# Swapping residues in an antibody Fv against a Micrococcales response regulator

The antibody covers a patch of short helices and connecting loops, where acidic side chains lie beside exposed hydrophobic ones. This surface belongs to a response regulator transcription factor from Micrococcales, possibly a single domain of it. Every structure and outcome here is computed, and none comes from a measurement.

Target sequence: MTRLLLADQADPAVRPSAWELTPRERDVLVCLRSSLTTEEIAASMFLSINTIKTHIRAIYRKLGVSGRREAVRSGVERGLV

Starting Fv: VH: QVQLVQSGAEVKKPGSSVKVSCKASGGTFRIFLTSWVRQAPGQGLEWMGWINPIIGKTNYAQKFQGRVIITADESSNTAYMELNSLKSEDTAVYYCAKTTYASGSSSDNMVKPFLGIWGQGTMVTVSS VL: DIVLTQTPLSLPVSLGDQASISCRSSQSVEDPDYETLLHWYLQKPGQSPKLLIYKGDNRESGVPDRFSGSGSGTDFTLKISRVEAEDLGVYFCSQLQGRGIITFGAGTKLELK

Co-folded model of the target and the binder:
């Protein structure tokens, strides 16, 4: 079975709507609200920095934002965090 | 330097519970993953679980699933481990340990989660 | 689950000897996003464990350069080029598994002959 990346990657037939965060992406967004750096987020979730960056990029795309402050603000406004 | 100071030794009867605290003090150490590890007399190290207080998640070793509860209080910079339904084989020194990483070398995108800082240990004796 | 097998379990030495401790993982601990998740700890008598080597071959701050780690995949080695009295104690390897599970080897006691 595919490892820890199962959630991102989920079967396309089971995918949430195009604009919904996956559970892993929501956890990353919660971490983005904290004062943690990307490296600290990766360490706290036992994932590589590159994997976290991939999730961050997906979060920005799904929320229509281009930066961390905007992502957190949008997440709060939408009740995601 | 950052230190982890644990609560004092405890003597417990079988069937009871124990709750050990672990307070981080000194410096600007950021709260991270807190693990609990125990060591029975003359034995090796046995990981019990960890807590990620930022996302509110815990992970317990299968052996302790259902008996261990790990919590954290970020305002007091303290983690707790509660072990229920104690048995004589639970007699051990219980350590807390925090995950650390090298801040300077972390710029190379390496993830370095390891148990870098350990508490002094708490002896828990379970006897009739 | 992953098992770490340390050999030897007891290593009698004389001061000044070279010492070598092996840790073998039942599965590879390397991940494309992580280099190595194997670490070494020393527990001196009456003390809590302390980190020596992280990620296979990186010495923790304050660890003398007579300590070195090597290996990859499933086979890892900790070497001490010249054993000193302060090096005596029990050495544990440890690794982080998937889902954040942490395991330890059984330990290798470095002791005087």
């Amino acid at each position: 079975m595919t490892r820890l990346l199962l959630a991102d990657q989920a079967d396309p037939a089971v995918r949430p709507s195009a604009w919904e965060l996956t559970p892993r992406e929501r956890d990353v967004l919660v971490c983005l609200r904290s004062s943690l750096t990307t490296e600290e987020i990766a360490a706290s979730m036992f994932l590589s920095i590159n994997t976290i960056k991939t999730h961050i990029r997906a979060i920005y795309r799904k929320l229509g934002v281009s930066g961390r402050r905007e992502a957190v603000r949008s997440g709060v406004e939408r009740g995601l965090v | 330097q950052v230190q982890l100071v644990q609560s004092g030794a405890e003597v417990k009867k079988p069937g009871s519970s124990v709750k050990v605290s672990c307070k981080a003090s000194g410096g600007t150490f950021r709260i991270f993953l807190t693990s609990w590890v125990r060591q029975a007399p003359g034995q090796g190290l046995e990981w019990m679980g960890w807590i990620n207080p930022i996302i509110g998640k815990t992970n317990y070793a299968q052996k302790f699933q259902g008996r261990v509860i790990i919590t954290a209080d970020e305002s007091s910079n303290t983690a707790y481990m509660e072990l229920n339904s104690l048995k004589s084989e639970d007699t051990a020194v219980y350590y807390c340990a925090k995950t650390t990483y090298a801040s300077g070398s972390s710029s190379d995108n390496m993830v370095k989660p390891f148990l870098g800082i350990w508490g002094q240990g708490t002896m828990v004796t379970v006897s009739s | 689950d992953i098992v770490l097998t340390q050999t030897p379990l007891s290593l009698p030495v004389s001061l000044g000897d070279q010492a070598s401790i092996s840790c073998r993982s039942s599965q590879s601990v390397e991940d494309p996003d992580y280099e190595t998740l194997l670490h070494w700890y020393l527990q001196k008598p009456g003390q809590s464990p302390k980190l020596l080597i992280y990620k296979g071959d990186n010495r923790e701050s304050g660890v003398p350069d007579r300590f070195s780690g090597s290996g990859s995949g499933t086979d890892f080695t900790l070497k001490i080029s010249r054993v000193e009295a302060e090096d005596l104690g029990v050495y544990f390897c440890s690794q982080l598994q998937g889902r954040g599970i942490i395991t330890f080897g059984a330990g290798t006691k470095l002791e005087l002959k």

Numbering runs sequentially along each chain, without an antibody scheme. Antibody residues are marked heavy or light, and unmarked residues are the target's. Each design is built from and compared with the reference, the best so far, initially the starting Fv.

## Heavy L33M/S106R, light G100H

Heavy Leu33 rests against Ser44 and Phe46, light Gly100 grazes Phe46, and heavy Ser106 has no stable partner. The swaps are predicted to weaken binding. The methionine keeps Phe46 but loses Ser44, while heavy Arg30 and Tyr101 lose contacts with Glu40, suggesting a looser hold on that helix.

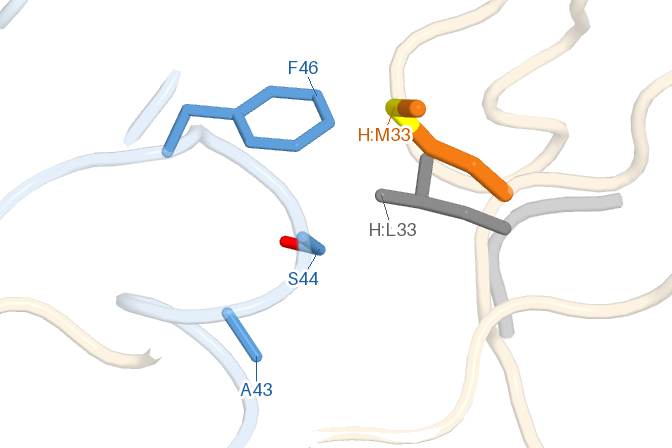
Heavy L33M beside Ser44 and Phe46, with the old side chain gray, the new one orange and target residues blue. The close-ups each come from a single predicted structure, whose polar contacts are dashed; the description keeps to bonds found in a majority of the models.

## Heavy M110P/V111A

Heavy Met110 brushes Glu39 and Ile49, and heavy Val111 sits against Ala42, Ala43 and Ile49. The pair is predicted to be tolerated, without gain, so the reference stays. Proline skims Leu47 through Ile49 and alanine retains only Ala43, so the valine's bulk appears dispensable.

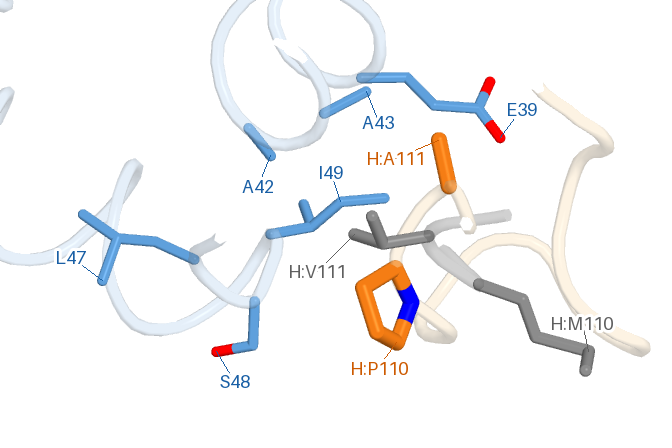
Heavy M110P/V111A near Ala43, Leu47 and Ile49.

## Heavy F32Y/I54K, light R99D

Heavy Phe32 contacts Glu40 and Ser44, heavy Ile54 contacts Cys31 and Leu36, and light Arg99 has no lasting contact. Binding is predicted to weaken. No reliable pose emerges, though placing a charged lysine on a hydrophobic patch is a plausible cost.

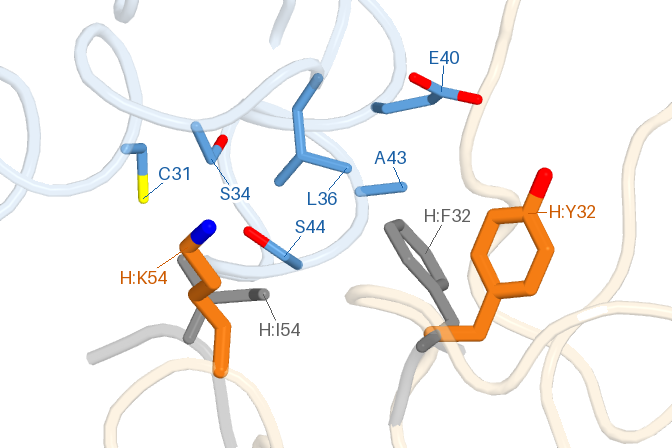
Heavy F32Y/I54K, laid onto the reference pose, near Cys31, Leu36 and Ser44.

## Heavy Y101N/S106A, light G100D

Heavy Tyr101 lies against Glu40 and hydrogen-bonds to it, heavy Ser106 is free, and light Gly100 grazes Phe46. This design is predicted to be severely damaging. Its placement is uncertain, but losing the ring or adding charge near Phe46 could be responsible.

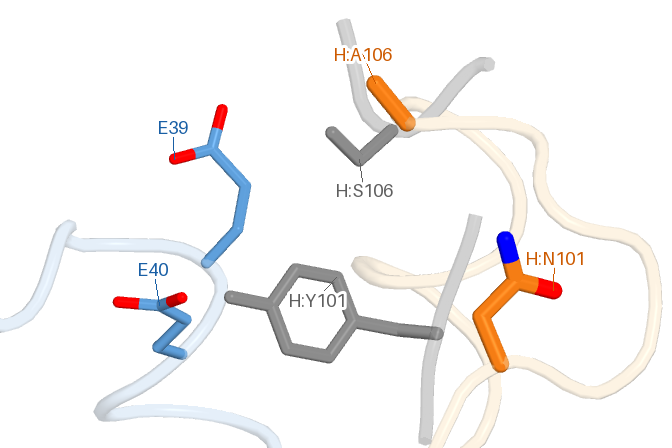
Heavy Y101N/S106A with Glu39 and Glu40.

## Heavy N52L/S106K/S107K

Heavy Asn52 hydrogen-bonds to the Ser44 backbone, while neither serine holds the target. The prediction is weaker binding, with no dependable pose. Leucine's side chain cannot make that hydrogen bond, which may contribute.

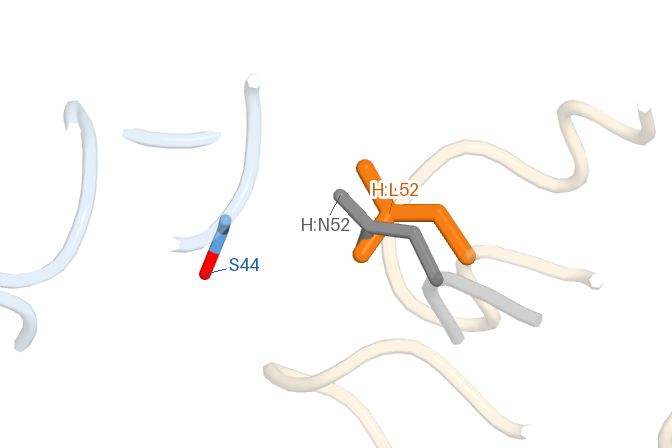
Heavy N52L beside Ser44.

## Heavy N52R/S106K/S107T

The same two free serines change, along with heavy Asn52, the partner of Ser44. These swaps are also predicted to be damaging, and the pose is unresolved. Arginine can donate hydrogen bonds but may be too long for this spot.

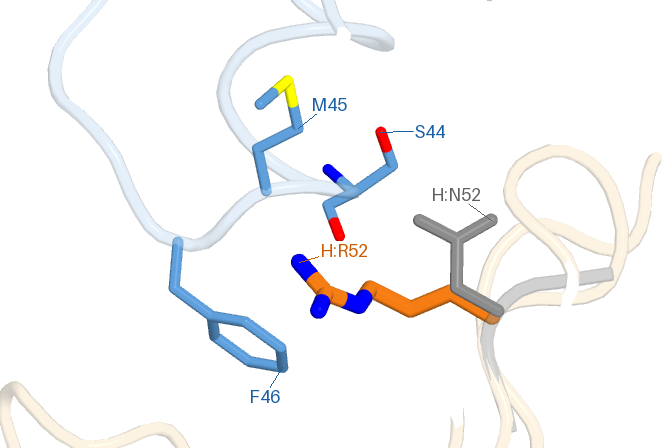
Heavy N52R, laid onto the reference pose, near Ser44, Met45 and Phe46.

## Heavy V111W, light D33Y/G100W

Heavy Val111 meets Ala42, Ala43 and Ile49, light Asp33 hydrogen-bonds to Thr51, and light Gly100 brushes Phe46. The swaps are predicted to weaken binding greatly. No trustworthy pose results, perhaps because three new aromatic side chains crowd the interface.

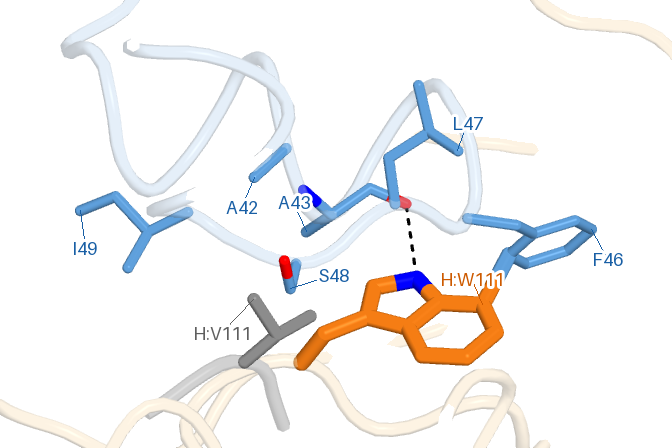
Heavy V111W near Ala42, Ala43 and Ile49.

## Heavy L33E/I54T/I55P

Heavy Leu33 covers Ser44 and Phe46, heavy Ile54 covers Cys31 and Leu36, and heavy Ile55 covers Asp27 and Val30. Predicted binding falls sharply. The geometry is uncertain, but charge and polarity probably suit these hydrophobic contacts poorly, and proline may distort the loop.

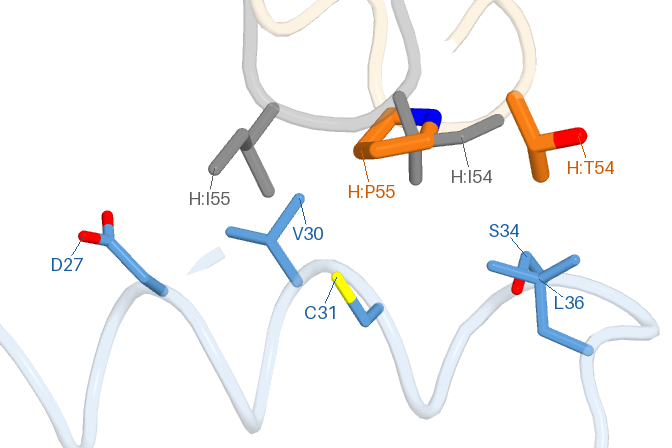
Heavy I54T/I55P near Asp27, Val30, Cys31 and Leu36.

## Heavy Y101V, light L96Y/G100S

Heavy Tyr101 engages Glu40, while light Leu96 and, faintly, light Gly100 touch Phe46. The combination is predicted to be damaging. Without a settled pose, a lost Glu40 contact and crowding at Phe46 remain only possibilities.

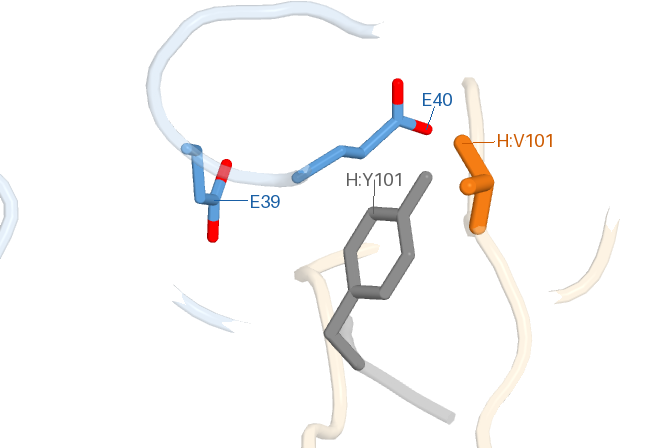
Heavy Y101V, laid onto the reference pose, beside Glu39 and Glu40.

## Heavy F32I/N52Y, light L96G

Heavy Phe32 leans on Glu40 and Ser44, heavy Asn52 bonds to the Ser44 backbone, and light Leu96 meets Phe46. A large loss of binding is predicted, with no reliable placement. The swaps may undermine the hold on Ser44 and Phe46 at once.

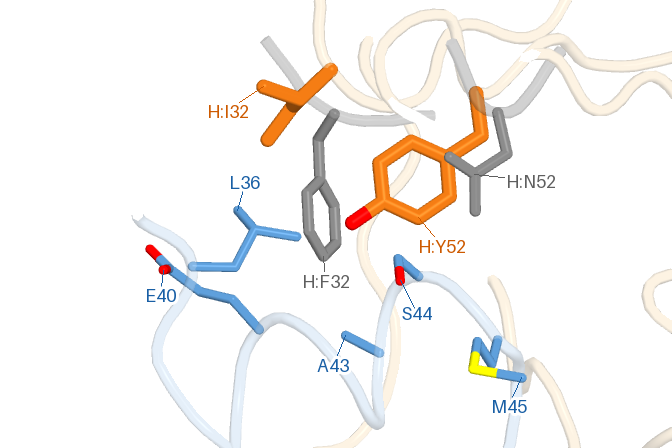
Heavy F32I/N52Y, laid onto the reference pose, near Glu40 and Ser44.

## Heavy I55M/Y101L, light D33L

Heavy Ile55 contacts Asp27 and Val30, while heavy Tyr101 and light Asp33 hydrogen-bond to Glu40 and Thr51 respectively. The design is predicted to weaken binding. Its pose is unclear, but neither leucine can replace those hydrogen bonds, a possible cause.

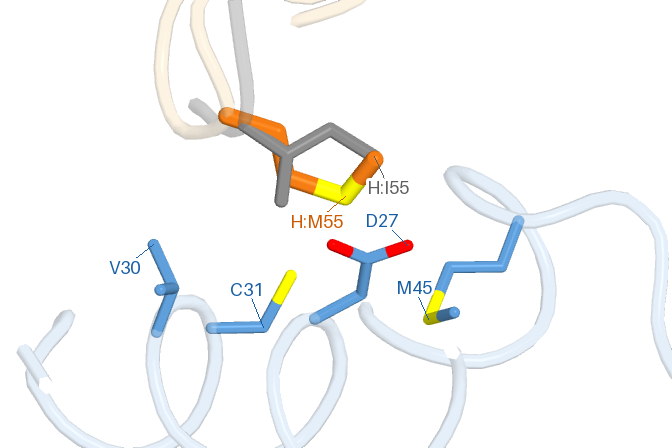
Heavy I55M near Asp27, Val30 and Cys31.

## Heavy S107P/N109T/P113H

In CDR-H3, heavy Ser107 and Asn109 lack stable contacts, and heavy Pro113 only skims Ala43 and Phe46. The swaps are predicted to strengthen binding, and this design becomes the reference.

The pose shifts. Heavy Pro107 nestles against Ile49 and Asn50, with backbone-to-backbone hydrogen bonds to both, while heavy Thr109 grazes Ser48 and Ile49. Heavy His113 bonds to the Ala43 backbone and presses on Ala43 and Phe46. Heavy Ser103 and Asp108 gain hydrogen bonds to Glu39 and Asn50 respectively, though heavy Tyr101 loses its bond to Glu40. Proline may shape the loop while histidine anchors it, but no swap is tested alone.

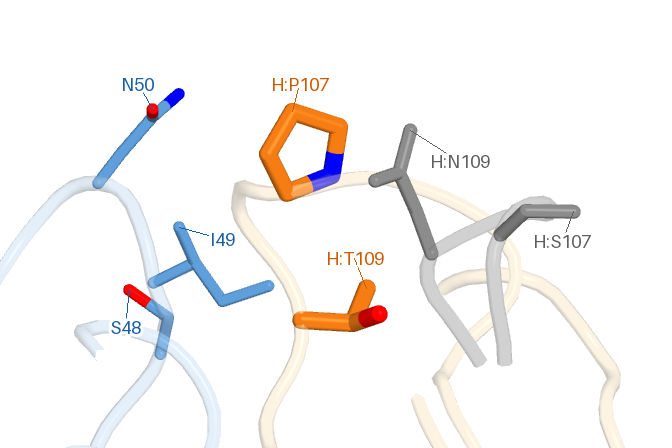
Heavy S107P/N109T near Ser48, Ile49 and Asn50, with the old binder laid onto the new pose.

## Heavy Y101R/M110Q

Heavy Tyr101 now spans Glu39, Glu40 and Ala43, and heavy Met110 lies on Phe46 and Leu47. Replacing them is predicted to be damaging. Arginine forms a salt bridge with Glu40, but glutamine merely brushes Glu39, and heavy Ser103 and Pro107 lose their hydrogen bonds. The charge pair apparently cannot offset a poorly seated loop.

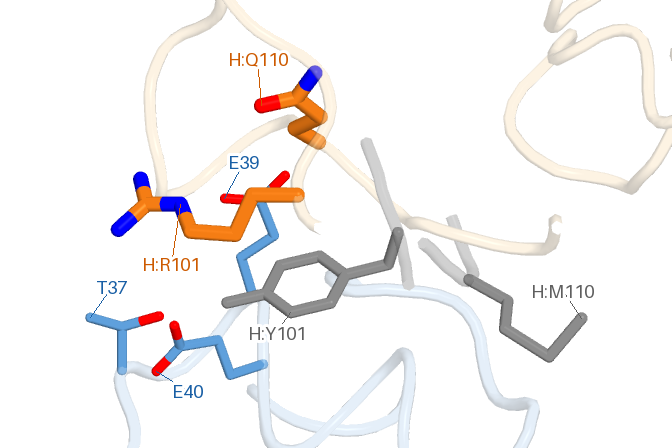
Heavy Y101R/M110Q near Glu39 and Glu40, with the old binder laid onto the new pose.

## Heavy L33M/P107Y/M110I

Heavy Leu33 touches Ser44 and Phe46, heavy Pro107 holds Ile49 and Asn50, and heavy Met110 meets Phe46 and Leu47. Binding is predicted to weaken greatly. In a shifted pose, tyrosine only grazes Glu39 and Ala43, isoleucine moves to Glu40 and Ala43, and the new methionine loses Ser44. Heavy His113 also loses its hydrogen bond, so displacement of CDR-H3 is a likely cause.

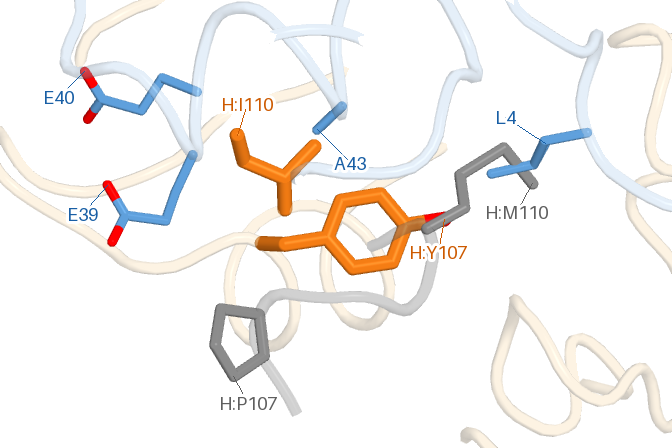
Heavy P107Y/M110I near Glu39, Glu40 and Ala43, with the old binder laid onto the new pose.

## Heavy I31N/T99I/M110P

Heavy Ile31 and Thr99 have no steady partners, while heavy Met110 rests on Phe46 and Leu47. This set is predicted to be advantageous and becomes the reference. Proline keeps Leu47, isoleucine just reaches Phe46, and asparagine stays free. The contacts do not explain the gain, though a stiffer loop might.

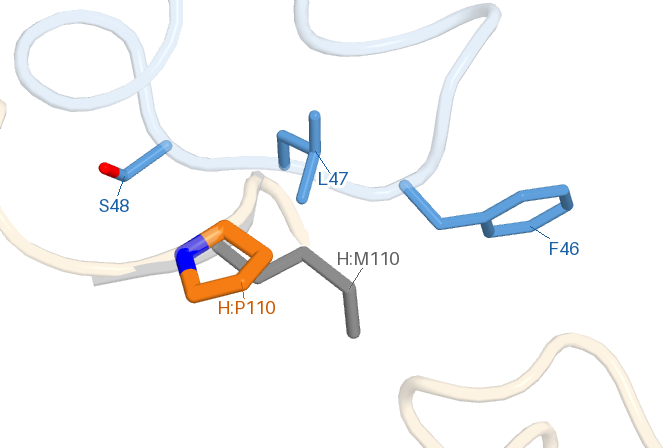
Heavy M110P beside Phe46, Leu47 and Ser48.

## Heavy I55L, light G98I

Heavy Ile55 sits on Asp27 and Val30, and light Gly98 brushes Phe46. Predicted binding is essentially unchanged, and the reference stays. Leucine keeps both partners and adds Cys31, while the new isoleucine finds none. A similarly sized aliphatic residue seems acceptable at heavy 55.

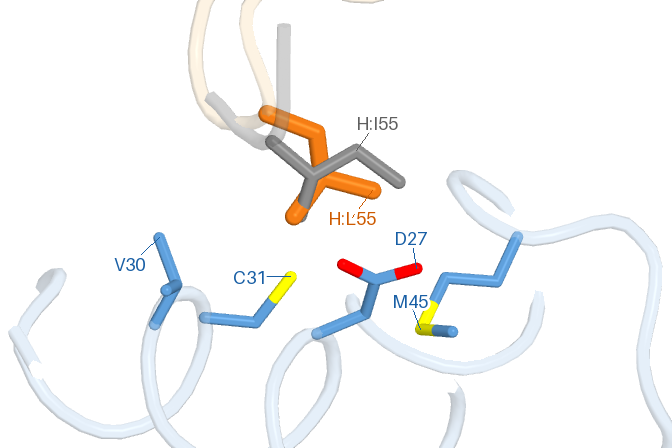
Heavy I55L near Asp27, Val30 and Cys31.

## Heavy I55A/T109S, light L96F

Heavy Ile55 covers Asp27 and Val30, heavy Thr109 skims Ser48, and light Leu96 meets Phe46. The swaps are predicted to be highly damaging. Serine and phenylalanine keep the old partners, but alanine scarcely reaches Val30 and Cys31, and heavy Pro110 loses Leu47. Lost hydrophobic packing is the likely cost.

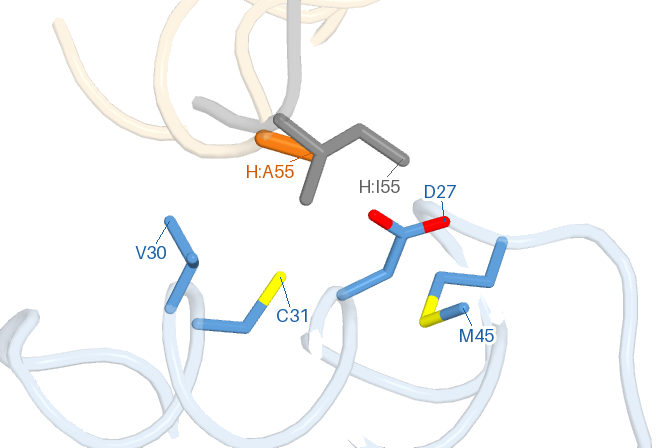
Heavy I55A near Asp27, Val30 and Cys31.

## Heavy I54V/V111A

Heavy Ile54 contacts Val30, Cys31 and Leu36, and heavy Val111 contacts Ala43. Trimming both is predicted to strengthen binding, and the swaps are kept. Valine retains Val30 and Cys31, alanine grazes Ala43, and heavy Phe32 trades Leu36 for Ala43, against which heavy His113 no longer packs. Smaller side chains may ease the fit, though the contacts alone do not show why.

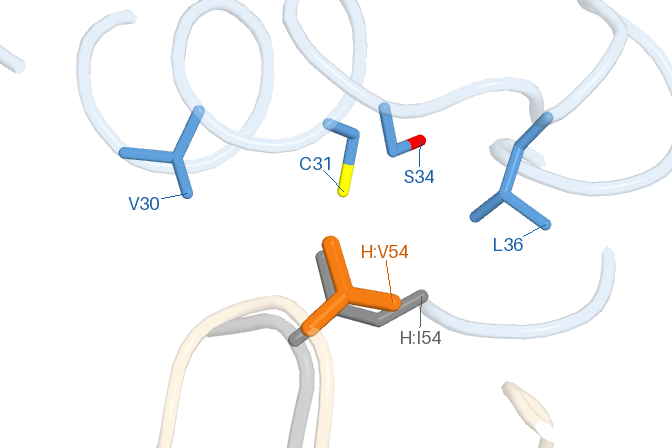
Heavy I54V near Val30, Cys31 and Leu36.

## What this target wants

The best design carries heavy I31N/I54V/T99I/S107P/N109T/M110P/V111A/P113H with an unchanged light chain. It is predicted to bind far more strongly than the start, through a confidently modelled interface.

Final Fv: VH: QVQLVQSGAEVKKPGSSVKVSCKASGGTFRNFLTSWVRQAPGQGLEWMGWINPVIGKTNYAQKFQGRVIITADESSNTAYMELNSLKSEDTAVYYCAKITYASGSSPDTPAKHFLGIWGQGTMVTVSS VL: DIVLTQTPLSLPVSLGDQASISCRSSQSVEDPDYETLLHWYLQKPGQSPKLLIYKGDNRESGVPDRFSGSGSGTDFTLKISRVEAEDLGVYFCSQLQGRGIITFGAGTKLELK

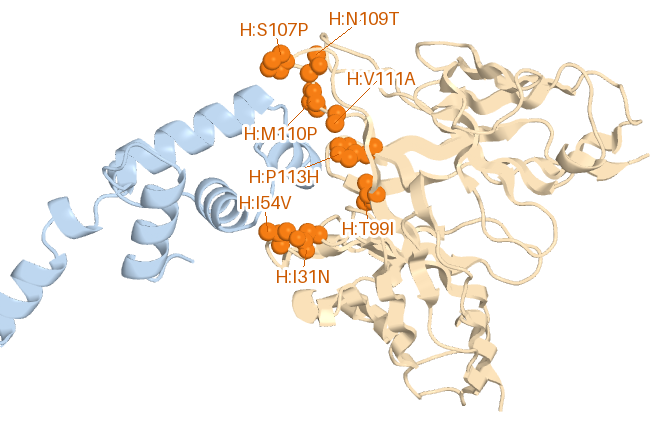
The final complex, with the target pale blue, the binder pale orange and side chains that differ from the start as orange spheres.

The predictions favor surrounding target Phe46 with aliphatic and aromatic side chains: heavy Leu33, Trp50 and His113, and light Leu96. The Val30 patch suits medium aliphatic residues, valine at heavy 54 and isoleucine or leucine at heavy 55, beside a salt bridge from heavy Lys57 to Asp27. Rings at heavy 32 and 101 cover the helix from Glu39 to Ser44.

They also favor hydrogen bonds to the target's backbone, from heavy Asn52 to Ser44, heavy His113 to Ala43, and heavy Pro107 to Ile49 and Asn50. The preferred CDR-H3 has prolines at heavy 107 and 110, a small residue at heavy 111, and polar heavy Ser103 and Asp108 facing Glu39 and Asn50.

Because the swaps come in groups, the cautions are inferences. The predictions argue against charge at heavy 33 or 54, large residues at heavy 52 or 111, alanine or proline at heavy 55, and replacing heavy Leu33, Tyr101 or Pro107, or light Leu96.